Antibody Fv variants against a cyanovirin-N domain-containing protein from Aspergillus

Target sequence: MSFQNSACNIYLDSDPGDTDRKTSLQATCNNDQGTGMTSQIKLDEALGNQDGRFSWNGQNFSNTARNVRLGMEGQREPVLHAELQDNSGEYRESEARLGEHVGNIDGQLRWNS

Starting Fv, with heavy (HC) and light (LC) chains each numbered sequentially: VH: QVQLQQSGAELAKPGASVNLSCKASGYTFTDAVIHWVKQRPGQGLEWIGYINPLNGYISYNQQFKDKATLTADKSSSTAYMQLSRLTYEDSSVYYCARRNNRRRSSDELSVVWGTGTTVTVSS VL: DVLMTQIPLSLPVSLGDQASISCRSSQNLLDSYGDNRLEWYLQKPGQSPKLLIYKASNRASGVPDRFSGSGSGTDFTLKISRVEAEDLGVYYCFQTGSSPLTFGSGTKLEIK

Structure prediction before any mutation:
Amino acid sequence: MSFQNSACNIYLDSDPGDTDRKTSLQATCNNDQGTGMTSQIKLDEALGNQDGRFSWNGQNFSNTARNVRLGMEGQREPVLHAELQDNSGEYRESEARLGEHVGNIDGQLRWNS
Amino acid sequence: QVQLQQSGAELAKPGASVNLSCKASGYTFTDAVIHWVKQRPGQGLEWIGYINPLNGYISYNQQFKDKATLTADKSSSTAYMQLSRLTYEDSSVYYCARRNNRRRSSDELSVVWGTGTTVTVSS
Amino acid sequence: DVLMTQIPLSLPVSLGDQASISCRSSQNLLDSYGDNRLEWYLQKPGQSPKLLIYKASNRASGVPDRFSGSGSGTDFTLKISRVEAEDLGVYYCFQTGSSPLTFGSGTKLEIK
Repeated sequence: MSFQNSACNIYLDSDPGDTDRKTSLQATCNNDQGTGMTSQIKLDEALGNQDGRFSWNGQNFSNTARNVRLGMEGQREPVLHAELQDNSGEYRESEARLGEHVGNIDGQLRWNS
Repeated sequence: QVQLQQSGAELAKPGASVNLSCKASGYTFTDAVIHWVKQRPGQGLEWIGYINPLNGYISYNQQFKDKATLTADKSSSTAYMQLSRLTYEDSSVYYCARRNNRRRSSDELSVVWGTGTTVTVSS
Repeated sequence: DVLMTQIPLSLPVSLGDQASISCRSSQNLLDSYGDNRLEWYLQKPGQSPKLLIYKASNRASGVPDRFSGSGSGTDFTLKISRVEAEDLGVYYCFQTGSSPLTFGSGTKLEIK
């Protein structure tokens, strides 16, 4: 479940300048033997935008987003921040807590089921 | 300050196309979306859609998706709307408008409208 | 689509009267942020529309305090405490809670 408890070097890998806007989460995750494995997961596969709020089980939030960044709340909780367009096209600040939805399985970032 | 200057009146025949322009000044063009609105003579307002000049994202009213094509040119700070396959029902004043909500939904909303472009479709 | 119904369609007044315009939406406009996604615009004869009220009750910059908006959810009211000549024109409510964005049919404020 919470991938951040067994990972380091956690950051976003955006695709700047591409018309197919995508946001990926990257981390170095411990596998079952304690070896650090570089892994990524495409956030747009499971995150959408509903009226200016992140929507889990959606997709392609990056198409209507700007200022996408990763923050850490408390000591280690990874929170995705962005400005997302609402239905009128105006940007709204929104947050998504990634640790609740992303885990580490044997050195690989995976969606929690 | 913030101004939206729209192109001049258009006279066109049924079946033709016209391209309307909306030149923005007084703000960073990519910071806000441009909306388009139709007003038929003596009638109310209809929302056509908006374009986000930053990334080209468009939200259409489905009633207009086959009628209107929205584009934006960052280098000239100009939004465009092409109206295709004109009919007499397309005779209207067309407005562009810029909406700006600075930080949060509770922040001050500012809306600046263009001067309008009259399109007349006549045989 | 969200239907916006304005009452009345025409409102004859004398200068100095209070005026009241109703707008009803077919759907709840209170969003998940707690904001009513409802705006009021005035279009004076021969002019572009101008924003008066946003989020149902907030006056836009430069709008006189004789204008006030109220209501929540599906029922909204615009009031003008003392009508002046420059207030004449057509008033539109406008919802931004659901796409497509939709205007009310308009209320014409005119001198009787």

All structures and binding effects here are model predictions, and experiments might show otherwise.

1. The variant has glycine in place of HC Ala32, which has no lasting target contact, and phenylalanine in place of HC Leu109, which grazes target Glu90. The modelled interaction gets stronger, and this variant becomes the parent. Gly32 stays clear of the target and Phe109 still only grazes Glu90. Elsewhere, HC Leu54 now packs against target Tyr91, HC Asn55 hydrogen-bonds to target Gln85 and Tyr91, and HC Asn101 leaves Glu90. The benefit may come from loops settling differently, and neither replacement can be credited alone.

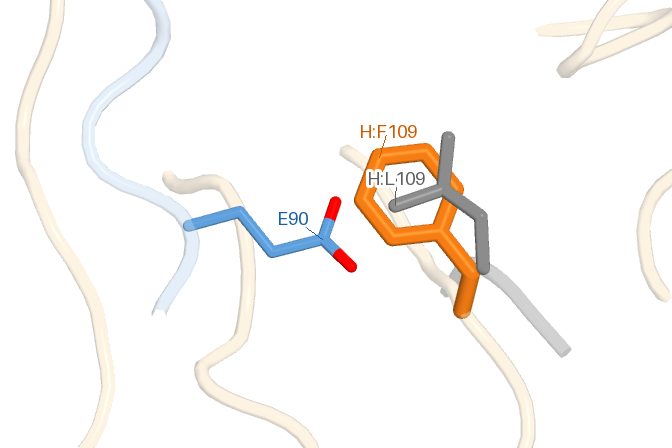
Phenylalanine in place of HC Leu109 near target Glu90, with the old side chain gray, the new one orange and target residues blue. Each close-up shows one of several predicted models, with close polar atoms joined by dashes; the description keeps to bonds found in a majority of the models.

2. Asparagine goes in place of LC Tyr33, which lies against target Gly52, Arg53 and Arg92 and hydrogen-bonds to the backbone of Gly52 and Glu93. The variant scores far below the parent, and the model cannot place it reliably on the target. A short amide probably cannot replace the broad surface that the ring offers the two arginines.

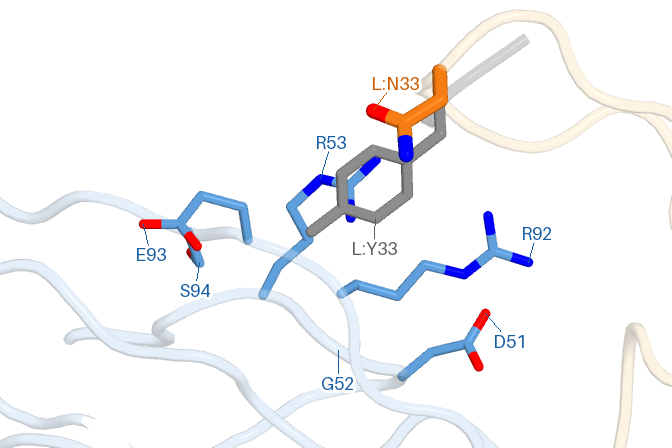
Asparagine in place of LC Tyr33, with target Gly52, Arg53, Arg92 and neighbors.

3. Serine in place of LC Asp31 changes a residue that forms a salt bridge with target Arg92 but also sits near the like-charged target Asp51. The replacement is predicted to diminish binding, so the parent stays. Ser31 holds no steady contact, though LC Ser32 gains packing against target Arg53. The attraction to Arg92 seems to be worth more than relief from Asp51.

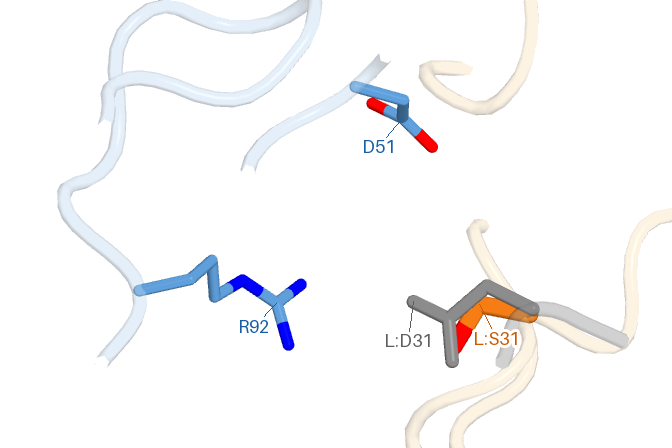
Serine in place of LC Asp31, with target Asp51 and Arg92.

4. This variant carries phenylalanine in place of LC Asp35, another salt-bridge partner of target Arg92, and proline in place of LC Thr96, which rests on target Ser88. By the model, it is much less likely to bind. Phe35 finds no stable contact, and Pro96 only brushes target Asn87 and Ser88. The heavy chain's contacts shift too: Leu54 moves from target Tyr91 to Arg66, and Asn55 loses its bonds to Gln85 and Tyr91. The missing charge, a backbone constrained by proline, or both could be responsible.

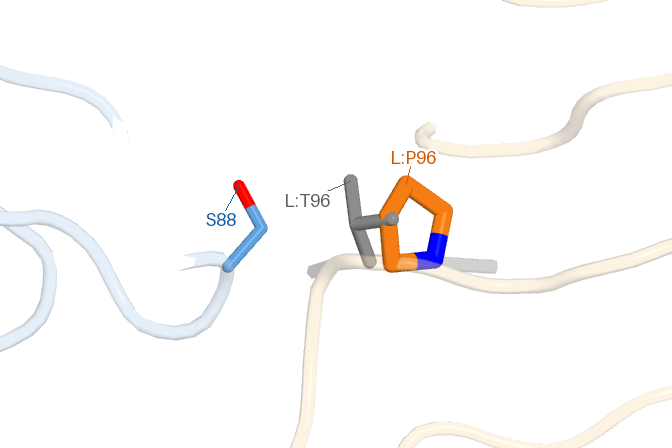
Proline in place of LC Thr96, with target Ser88.

5. Leucine goes in place of HC Asn101, which now packs against target Tyr91, and serine in place of LC Tyr33, the ring against target Gly52, Arg53 and Arg92. The modelled interaction gets weaker. Leu101 keeps the Tyr91 contact, but Ser33 hardly reaches Arg92, and LC Ser32 trades its backbone hydrogen bond to Arg53 for packing. Losing the ring is the likelier cause, although the two replacements are not separated.

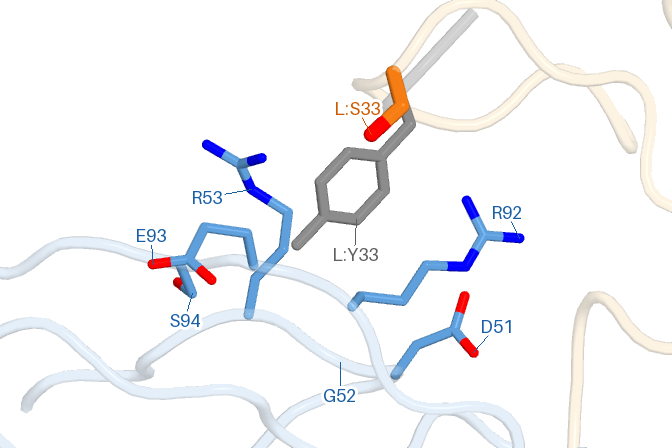
Serine in place of LC Tyr33, with target Gly52, Arg53, Arg92 and neighbors.

6. The replacement is serine in place of HC Arg99, which pairs with target Glu90 in the starting design but only skims target Ser88 in the parent. Predicted binding diminishes sharply, and no dependable arrangement of the complex emerges. So light a contact does not explain the loss. The arginine may support the third HC loop or supply useful charge near Glu90.

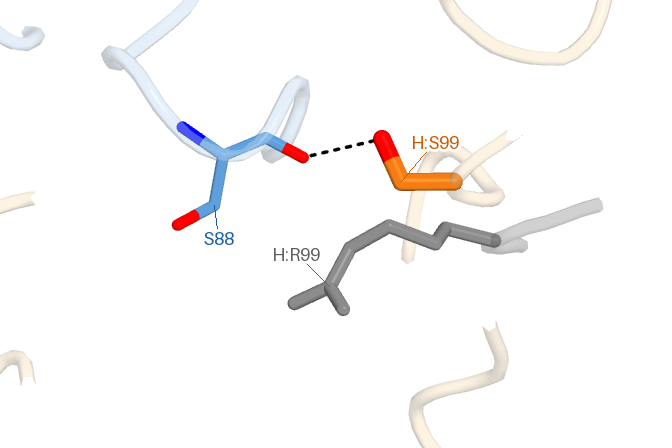
Serine in place of HC Arg99, with target Ser88.

7. Valine in place of LC Asp31 revisits the acid that pairs with target Arg92 beside target Asp51. This variant scores far below the parent. Val31 just touches Asp51. LC Ser32 loses its backbone bond to target Arg53, and LC Tyr33 swaps its bonds to the Gly52 and Glu93 backbone for one to that of Asp51. Like serine, valine gives up the salt bridge, and its branched, nonpolar side chain may also unsettle the loop.

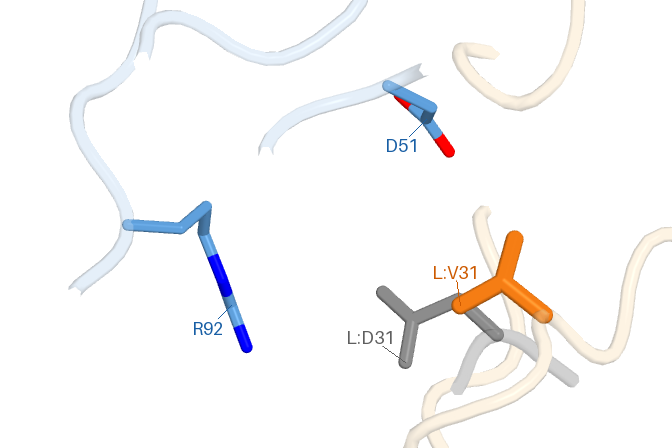
Valine in place of LC Asp31, with target Asp51 and Arg92.

8. Tryptophan goes in place of LC Asp35, which is paired with target Arg92. The model makes this variant less likely to bind than the parent. Trp35 does pack against Arg92, and LC Ser32 gains packing against target Arg53. Aromatic rings can sit well on arginine, but at this position the negative charge appears to serve better.

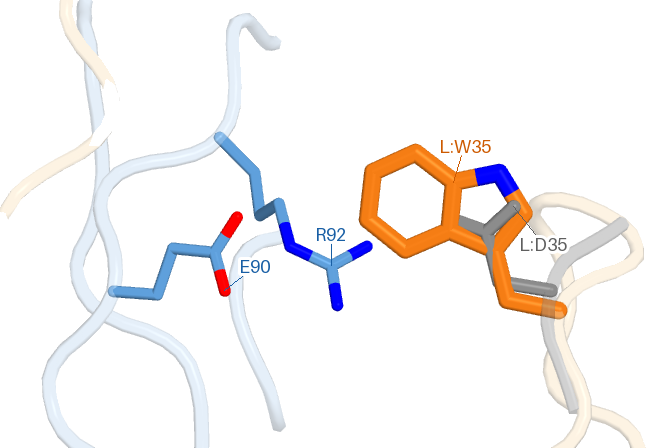
Tryptophan in place of LC Asp35, with target Glu90 and Arg92.

9. The variant combines asparagine in place of HC Tyr57, which rests on target Thr64, with histidine in place of LC Gly97, whose backbone hydrogen-bonds to target Asn87. The modelled interaction gets much weaker, and the Fv's position on the target becomes uncertain. Asparagine may be too small to cover Thr64, and histidine may crowd a close backbone approach. Either could account for the result.

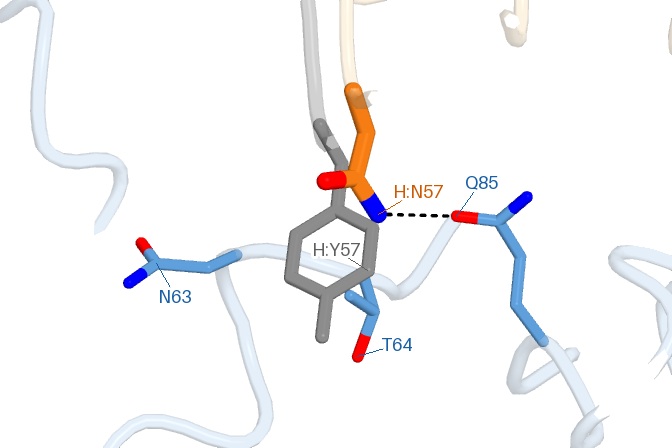
Asparagine in place of HC Tyr57, with target Asn63, Thr64 and Gln85.

10. Leucine goes in place of both LC Ser32 and LC Arg37. The serine hydrogen-bonds to target Arg53 through side chain and backbone, while the arginine forms salt bridges with target Asp51 and Asp86, close to the like-charged Arg92. The pair is predicted to diminish binding greatly, leaving no trustworthy model of the complex. Leucine offers neither a hydroxyl nor a charge, so it probably leaves this polar patch without partners, though each position's share is unknown.

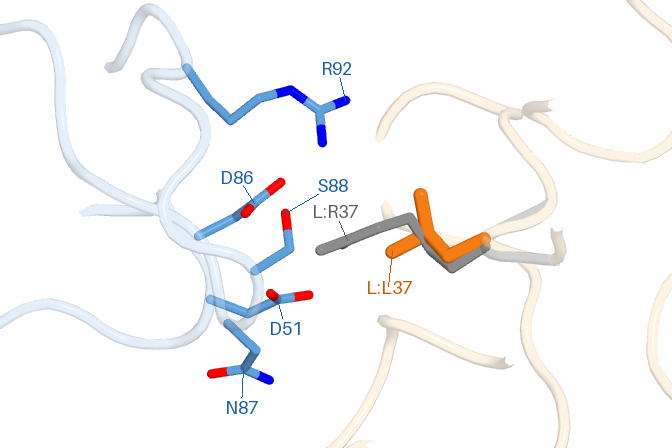
Leucine in place of LC Arg37, overlaid on the parent's pose, with target Asp51, Asp86, Arg92 and neighbors.

11. Lysine goes in place of LC Tyr33, whose ring meets target Gly52, Arg53 and Arg92. The variant scores far below the parent and settles into no convincing binding mode. Lysine lacks the flat face, as asparagine and serine do, and it would also bring positive charge up to two arginines.

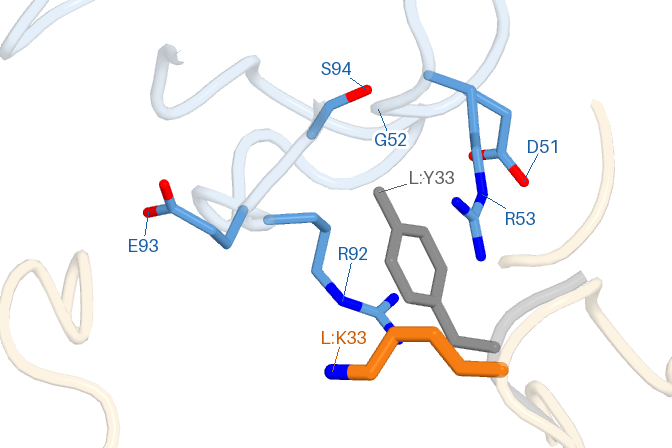
Lysine in place of LC Tyr33, overlaid on the parent's pose, with target Gly52, Arg53, Arg92 and neighbors.

12. This variant has lysine in place of HC Asn52, which hydrogen-bonds to target Gln85 and Tyr91, and glutamine in place of HC Tyr57, which lies on target Thr64. It is far less likely to bind, by the model, and its placement is unresolved. A long lysine probably cannot reproduce the compact amide's bonds, and glutamine gives up the ring on Thr64. Their effects cannot be told apart.

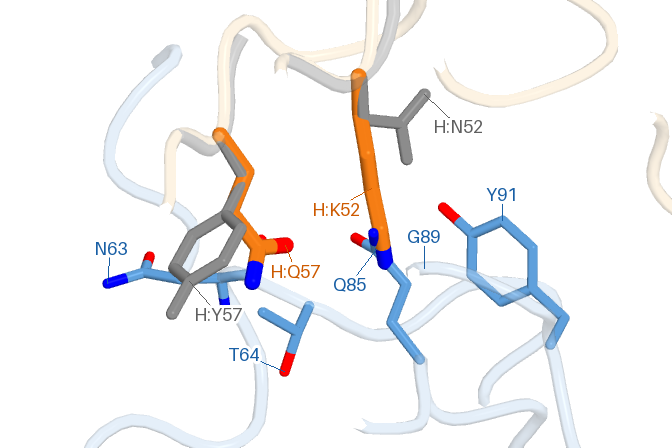
Lysine in place of HC Asn52 and glutamine in place of HC Tyr57, overlaid on the parent's pose, with target Thr64, Gln85, Tyr91 and neighbors.

13. Serine goes in place of HC Tyr50, which packs against target Ser88 and Gly89 and hydrogen-bonds to Gln85. The modelled interaction gets far weaker, with no reliable docking. Serine keeps a hydroxyl, but it is probably too short to reach Gln85 or fill the space beside these small target residues.

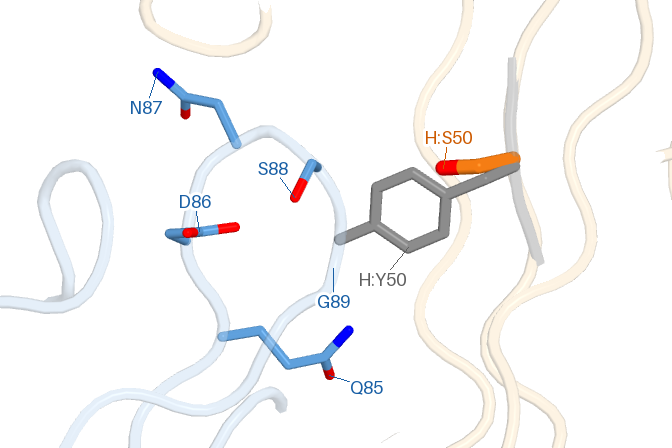
Serine in place of HC Tyr50, overlaid on the parent's pose, with target Gln85, Ser88, Gly89 and neighbors.

14. The replacements are alanine in place of HC Tyr57, which covers target Thr64, and asparagine in place of HC Arg99, which skims target Ser88. Together they score far below the parent. Ala57 only grazes target Asn63, and Asn99 remains at the edge of Ser88. HC His35 loses its packing on Ser88, HC Tyr50 its bond to target Gln85, and HC Leu54 its contact with target Tyr91. The heavy chain's hold seems to loosen broadly. Since serine at 99 is very costly alone, Ala57 need not be the cause.

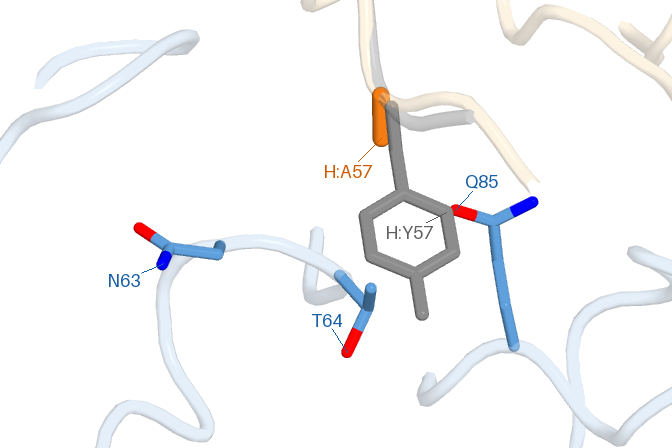
Alanine in place of HC Tyr57, with target Asn63, Thr64 and Gln85.

15. Glutamine goes in place of HC Arg99, in light contact with target Ser88, and serine in place of LC Arg37, the partner of target Asp51 and Asp86. Predicted binding falls steeply, and the model finds no clear fit to the target. Serine cannot form salt bridges with the aspartates, which plausibly contributes, but losing Arg99 could be enough by itself.

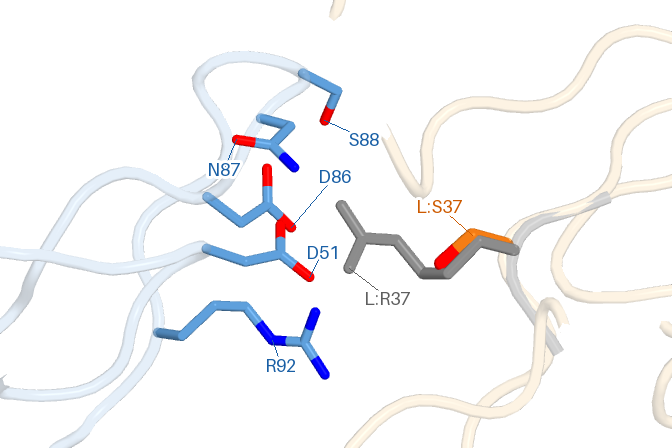
Serine in place of LC Arg37, overlaid on the parent's pose, with target Asp51, Asp86, Arg92 and neighbors.

16. Phenylalanine goes in place of LC Tyr33, which packs against target Gly52, Arg53 and Arg92 and hydrogen-bonds to the Gly52 and Glu93 backbone. The replacement is predicted to boost binding, and the variant becomes the parent. Phe33 keeps the packing without the hydrogen bonds, and LC Lys55 gains a salt bridge with target Glu90. Taken with the asparagine, serine and lysine variants, this suggests that the ring is what matters. Removing the hydroxyl may allow a small shift that favors the new charge pair.

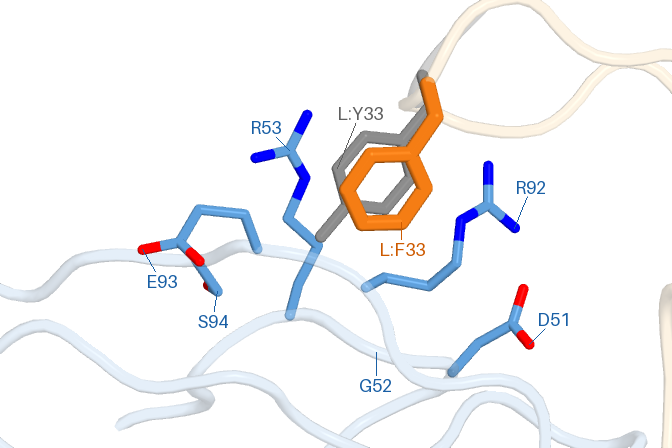
Phenylalanine in place of LC Tyr33, with target Gly52, Arg53, Arg92 and neighbors.

The best design overall carries HC Gly32, HC Phe109 and LC Phe33. It scores above the starting Fv, and its predicted interface is moderately confident.

Final sequence: VH: QVQLQQSGAELAKPGASVNLSCKASGYTFTDGVIHWVKQRPGQGLEWIGYINPLNGYISYNQQFKDKATLTADKSSSTAYMQLSRLTYEDSSVYYCARRNNRRRSSDEFSVVWGTGTTVTVSS VL: DVLMTQIPLSLPVSLGDQASISCRSSQNLLDSFGDNRLEWYLQKPGQSPKLLIYKASNRASGVPDRFSGSGSGTDFTLKISRVEAEDLGVYYCFQTGSSPLTFGSGTKLEIK

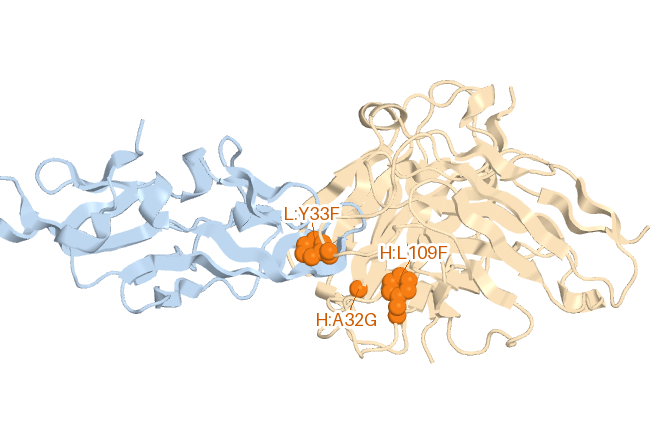
The final complex, with the target pale blue, the Fv pale orange and side chains that differ from the start as orange spheres.

On the light chain, the predictions favor an aromatic ring at position 33 against target Gly52, Arg53 and Arg92, with phenylalanine ahead of tyrosine. They also favor aspartates at LC 31 and 35, facing Arg92. LC Arg37 opposite target Asp51 and Asp86, LC Ser32 at Arg53 and LC Gly97 at Asn87 look worth keeping, although each is changed only alongside another replacement.

On the heavy chain, the predictions favor tyrosine at 50 against target Gln85, Ser88 and Gly89, and arginine at 99 despite its slight direct contact. Less directly, they support the compact amides of Asn52 and Asn55 at target Gln85 and Tyr91, and the ring of Tyr57 on Thr64. The changes to avoid, by the model, are trading the interface rings for small or charged side chains, neutralizing the salt-bridge partners, and shortening HC Arg99.